Engineer: The target is a family I36 peptidase inhibitor from Sphaerisporangium: MSARRLTQALTAALITGAAVLTVTPANAMAPDDCAPGKICAWSEMFYRGKMAVLPAGAGCVNTEFPVYSMYNTYGTPGIPAVALMYTGRNCTGTLLFNVGPKERYPAFPAPALSAMLAW

The starting design is a 79-residue minibinder: DKDIKMLLKQVRKFINKPEVKKKLKENGLTPEEFYETAKEVFEEAAATGDYELASKVMKAVVENNADEAIKLVKEKIAQ

Computed backbone of the complex, before any changes:
Amino acid sequence: MSARRLTQALTAALITGAAVLTVTPANAMAPDDCAPGKICAWSEMFYRGKMAVLPAGAGCVNTEFPVYSMYNTYGTPGIPAVALMYTGRNCTGTLLFNVGPKERYPAFPAPALSAMLAW
Amino acid sequence: DKDIKMLLKQVRKFINKPEVKKKLKENGLTPEEFYETAKEVFEEAAATGDYELASKVMKAVVENNADEAIKLVKEKIAQ
């Protein structure tokens, strides 16, 4: 009686404890410290280091630090909140790329020093 | 995984450069060995949440620092 109960309890605990709860954090690269509706920029690749929120609609801003990753959490339909990232200050140099709503970039090919945030 | 696919596209561009292929050959690596090791580094980072090595590899790749990129990959293979 005791051995059968212990075996059943161990089996149930393994099923309950391991398989179900480990599904949620499948995408470990996705940042969770960027508030919804914000354009977040990081000083390191993979959403690491210092984080800054880029001011939506502010026109050209110089970033507080060289930016190596970004997550644009704007998701409102009809709002083209695209961040244009530049290698120079004052939106000069090379346009690296556009980071549009719900887009993220874990590893910039060059550091960005300014962003055009006009829409 | 869109992030890993994007990272591997950058690695593909890197290992296709003639100067990088030359450095790989000098270090006893094929482009394919570099690519698969980088893929392993990125997958392990995603699984563990430890991005230290992945960040160093990608920084070397995007900065076109073949010597550093190859050093990091060789250290990974030796583990």
């Amino acid at each position: 009686m005791s051995a059968r109960r212990l075996t059943q309890a161990l089996t149930a605990a393994l099923i309950t404890g391991a398989a179900v709860l480990t599904v949620t954090p499948a995408n470990a690269m996705a940042p969770d410290d960027c508030a919804p509706g914000k354009i977040c920029a990081w000083s390191e690749m993979f959403y690491r280091g210092k984080m800054a929120v880029l001011p939506a609609g502010a026109g050209c801003v110089n970033t507080e630090f060289p930016v190596y990753s970004m997550y644009n959490t704007y998701g409102t339909p009809g709002i083209p909140a695209v961040a244009l990232m530049y290698t120079g200050r004052n939106c000069t140099g090379t346009l690296l790329f556009n980071v549009g709503p719900k887009e993220r970039y874990p590893a910039f090919p060059a550091p960005a020093l300014s962003a055009m945030l006009a829409w | 995984d869109k992030d890993i696919k994007m990272l591997l596209k950058q690695v593909r561009k890197f290992i296709n450069k003639p100067e990088v292929k030359k450095k790989l050959k000098e270090n006893g690596l094929t482009p394919e060995e570099f690519y698969e090791t980088a893929k392993e580094v990125f997958e392990e980072a995603a699984a563990t949440g430890d991005y230290e090595l992945a960040s160093k590899v990608m920084k070397a790749v995007v900065e076109n620092n073949a010597d550093e990129a190859i050093k990091l990959v060789k250290e990974k293979i030796a583990q």

Where do they meet?

Analyst: Every structure and binding effect here is predicted by computation, not measured. The binder's first and fourth helices lie against a site made mostly of loops, where the target's Met29, Met45, Phe46 and Pro106 offer hydrophobic surface and its Arg48 and Arg104 add positive charge.

Engineer: What does S55F do, in the binder's fourth helix?

Analyst: It ranks lower than the start, our reference. Ser55 rests against the target's Phe46, and with phenylalanine there is no reliable pose, perhaps because the ring lacks room.

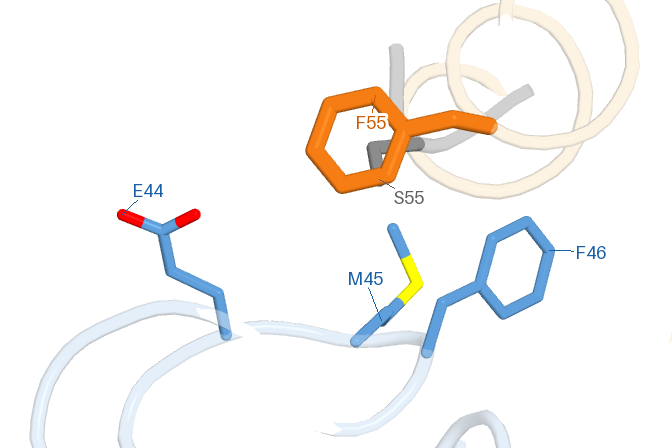
S55F beside the target's Met45 and Phe46, with the old side chain gray, the new one orange and target residues blue. The close-ups each come from a single predicted structure, whose polar contacts are dashed; the text goes by what most predictions agree on, which may be fewer bonds.

Engineer: And D3S, in the first helix?

Analyst: Computed binding goes down. Asp3 forms a salt bridge with the target's Arg104 and touches its Met29 and Pro106. Serine lacks the charge, which may be why this variant cannot be placed with confidence.

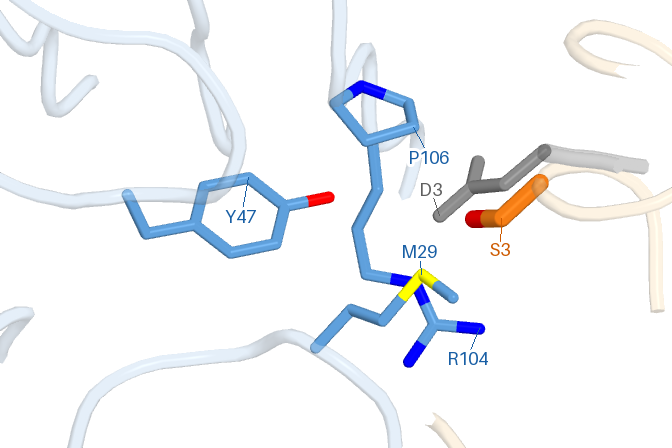
D3S with the target's Met29, Arg104 and Pro106.

Engineer: What about L7H, a turn further along?

Analyst: It is inferior by the score. Leu7 sits among the target's Met29, Phe46 and Pro106, a nonpolar patch that probably suits polar histidine poorly. The new pose is uncertain.

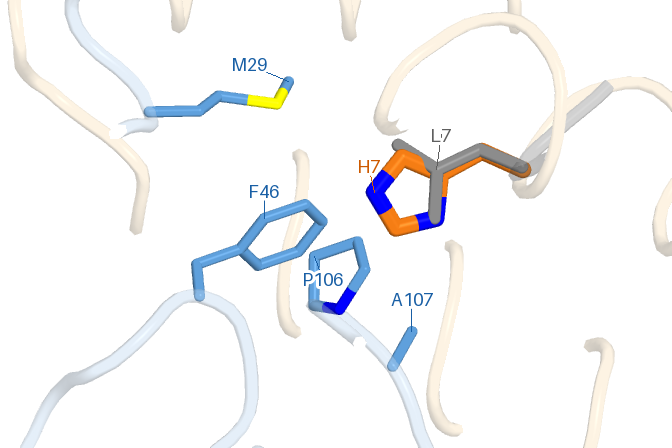
L7H laid onto the reference pose, near the target's Met29, Phe46 and Pro106.

Engineer: How does D3M fare?

Analyst: It ranks lower, with no dependable pose. Methionine offers hydrophobic bulk, but that apparently cannot replace the charge pairing with the target's Arg104.

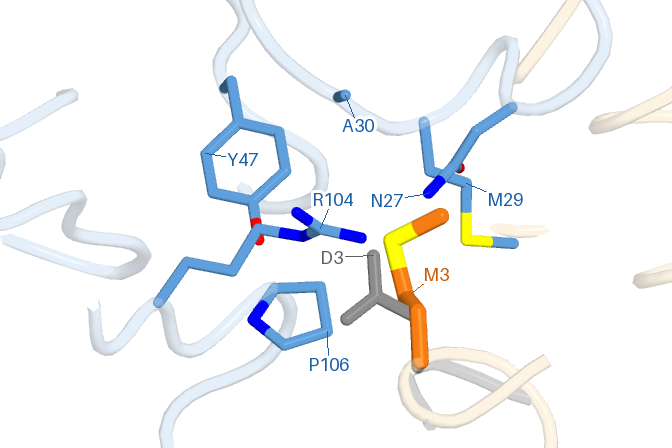
D3M laid onto the reference pose, near the target's Met29, Tyr47 and Arg104.

Engineer: And D3A?

Analyst: Computed binding drops, and the placement is doubtful. Small, polar and long replacements all lose, which points to Asp3's carboxylate as the useful feature. The start remains the reference.

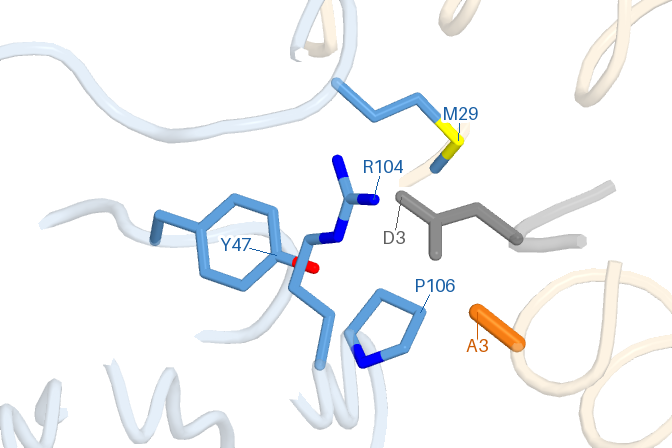
D3A with the target's Met29, Tyr47, Arg104 and Pro106.

Engineer: What happens with M6W, also in the first helix?

Analyst: It ranks far higher and becomes the reference. Met6 touches the target's Tyr105 and Pro106; tryptophan keeps those and reaches Phe97 and Ala107, so its broad ring probably covers this aromatic patch better.

Elsewhere, the binder's Asp3 gains a hydrogen bond to the target's Tyr47, and binder Ile4 meets target Met29. There are possible costs: binder Lys2 nears the like-charged target Arg104, binder Gln10 loses its hydrogen bond to the target's Ala107 backbone, and binder Met58 leaves target Met45.

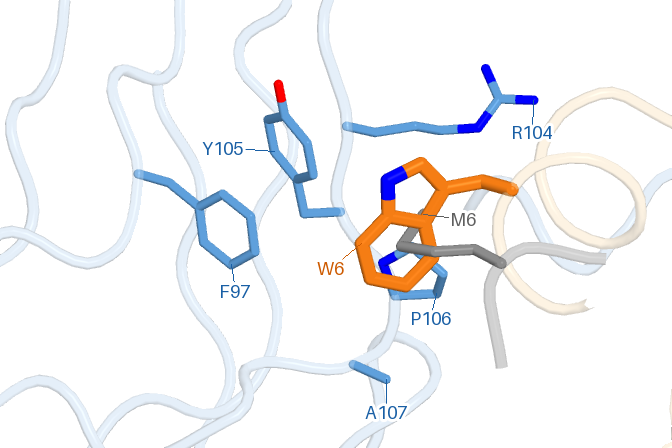
M6W with the target's Phe97, Tyr105, Pro106 and Ala107.

Engineer: How about A46V+Y51R+V62A?

Analyst: That variant is far inferior by the score. Val46, in the third helix, keeps the target's Met29 and adds contact with its Asn27 and a backbone hydrogen bond with Ala28. Arg51, in a loop, retains tyrosine's packing and gains a hydrogen bond to the target's Phe46 backbone, but brings positive charge near its Arg48. Ala62, in the fourth helix, still touches the target's Pro109. Charge repulsion is a plausible cause, though no mutation is tested alone.

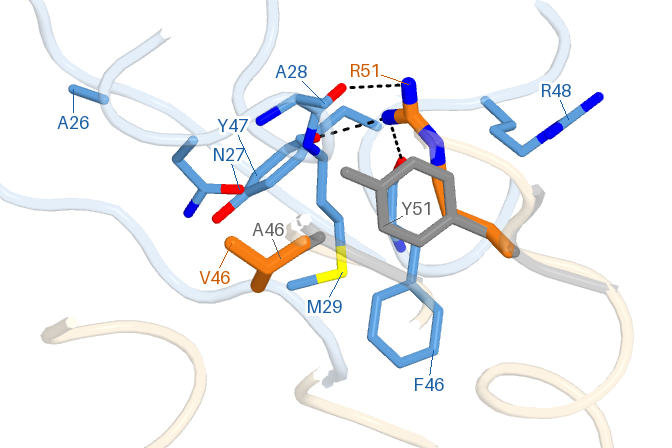
Y51R and A46V near the target's Ala28, Met29, Phe46 and Arg48, with the old binder laid onto the new pose.

Engineer: What does K59F do, in the fourth helix?

Analyst: Computed binding goes up, so it joins M6W in the reference. Lys59 only grazes the target's Met45, whereas phenylalanine lies against both Met45 and Tyr68, which likely favor a ring over a charged chain. The binder's Met58 also regains contact with that methionine.

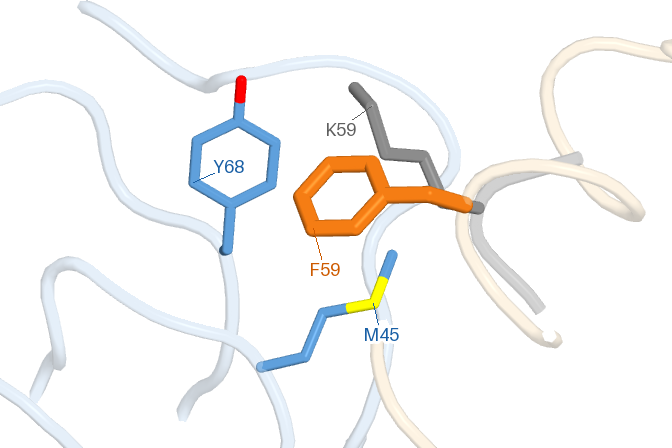
K59F with the target's Met45 and Tyr68.

Engineer: And D1S, at the binder's amino terminus?

Analyst: It ranks far lower. Asp1 merely brushes the target's Asn27, Ala28 and Met29, yet serine leaves no trustworthy pose. Such light contacts do not explain the drop.

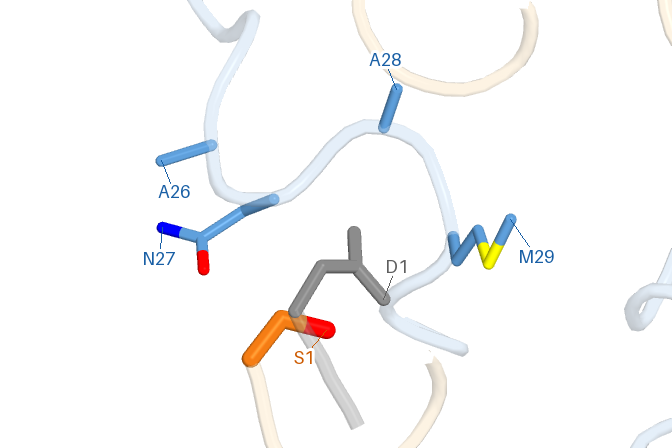
D1S with the target's Asn27, Ala28 and Met29.

Engineer: What about D3G?

Analyst: Computed binding falls sharply. In this reference, Asp3 hydrogen-bonds to the target's Tyr47 and Ala30 backbone besides pairing with Arg104. Glycine has no side chain for this and may also loosen the helix; no convincing pose emerges.

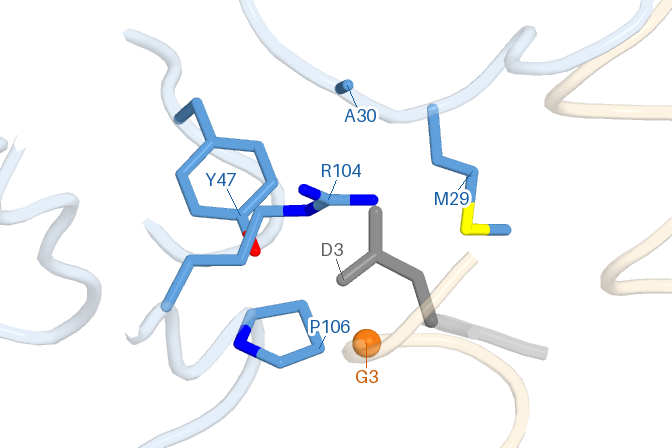
D3G laid onto the reference pose, near the target's Ala30, Tyr47 and Arg104.

Engineer: How does A54M fare, in the fourth helix?

Analyst: By the score it is far inferior, and its placement is unclear. Ala54 sits against the target's Phe46, probably too closely to admit a long side chain.

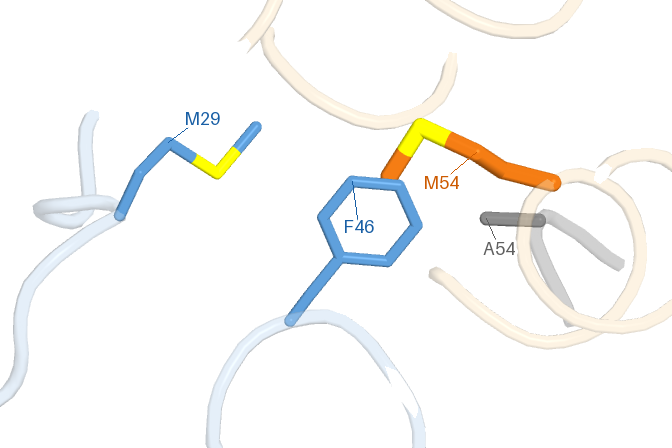
A54M with the target's Met29 and Phe46.

Engineer: And K21Q+V62F+A66P?

Analyst: This variant is superior by the score, and all three mutations enter the reference. Where Val62 touches only the target's Pro109, phenylalanine also reaches Met45, Ala107 and Phe108, although binder Met58 loses target Phe46. Positions 21 and 66, in the second and fifth helices, make no lasting target contact before or after. The ring's wider packing may explain the gain, but its share is not isolated.

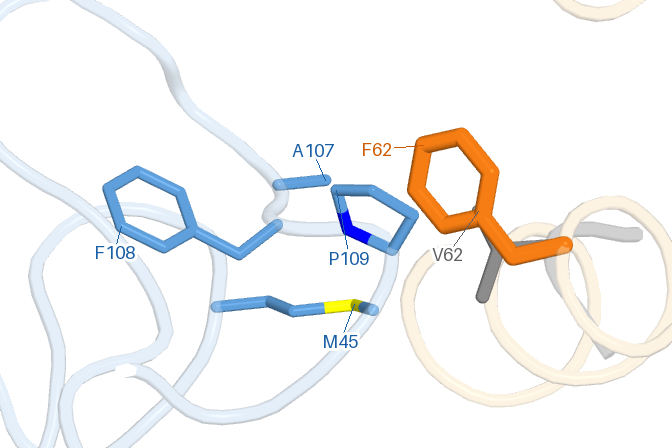
V62F with the target's Met45, Ala107, Phe108 and Pro109.

Engineer: What happens with W6L?

Analyst: Computed binding goes down steeply. Tryptophan spans the target's Phe97, Tyr105, Pro106 and Ala107, while leucine only skims Arg104 and Pro106. Binder Asp1 also loses a hydrogen bond to the target's Met29 backbone. Hydrophobicity without reach seems insufficient here.

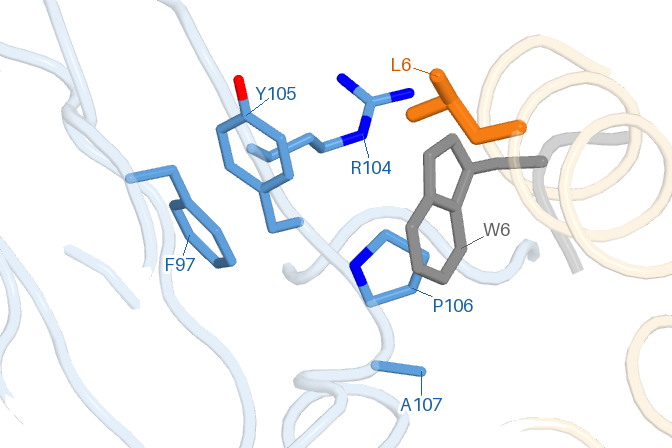
W6L with the target's Phe97, Arg104, Tyr105 and Pro106.

Engineer: How about F62P?

Analyst: It ranks much lower. Proline keeps only the target's Pro109, giving up Met45, Ala107 and Phe108, and may distort the fourth helix. The same Asp1 hydrogen bond disappears too.

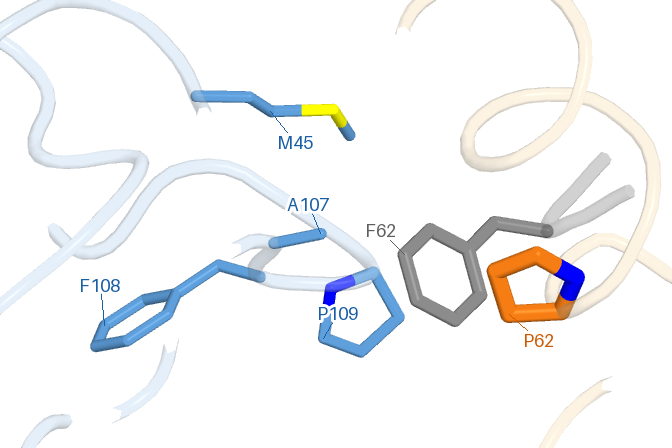
F62P with the target's Met45, Ala107, Phe108 and Pro109.

Engineer: What does A54V do?

Analyst: It is far inferior by the score. Valine touches the target's Phe46 just as alanine does, so the contacts give no reason. Taken with A54M, it suggests very little room.

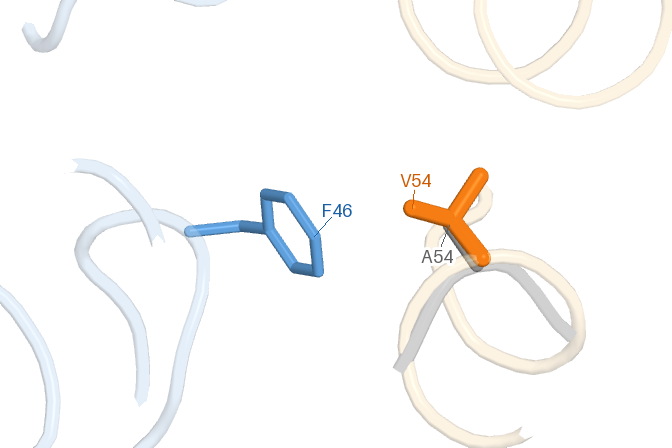
A54V with the target's Phe46.

Engineer: And M58D, in the same helix?

Analyst: Computed binding drops a long way, with no reliable pose. Met58 lies against the target's Met45, and aspartate would probably put a charge into that nonpolar contact.

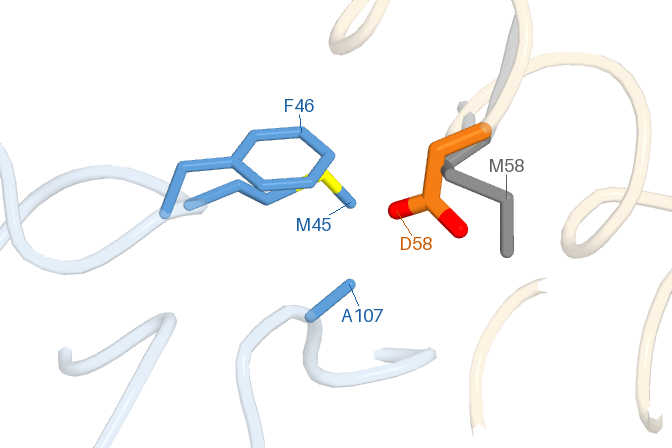
M58D laid onto the reference pose, near the target's Met45, Phe46 and Ala107.

Engineer: Which design is best overall?

Analyst: The one carrying M6W+K21Q+K59F+V62F+A66P, which ranks far higher than the start: DKDIKWLLKQVRKFINKPEVQKKLKENGLTPEEFYETAKEVFEEAAATGDYELASKVMFAVFENNPDEAIKLVKEKIAQ

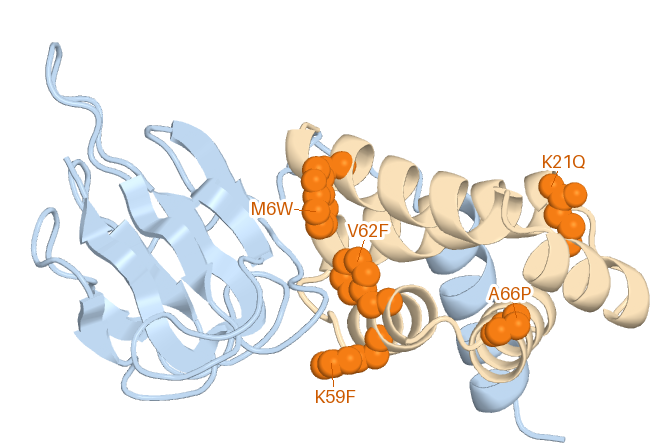
The final complex, with the target pale blue, the binder pale orange and side chains that differ from the start as orange spheres.

Engineer: So what does this target want from a binder?

Analyst: The predictions favor aromatic rings on its hydrophobic patches: tryptophan at binder position 6 over the target's Phe97 and Tyr105, and phenylalanine at 59 against its Met45 and Tyr68. Phenylalanine at 62, by the target's Phe108 and Pro109, also looks suitable, though it arrives with other mutations.

They favor keeping the binder's Asp3 opposite the target's Arg104, its nonpolar Leu7 and Met58, and, for unclear reasons, its Asp1. Positions 54 and 55, facing the target's Phe46, do best staying small. They argue against added bulk there, polar or charged side chains at 7 and 58, a smaller residue at 6, proline at 62 and, more tentatively, positive charge at 51 beside the target's Arg48.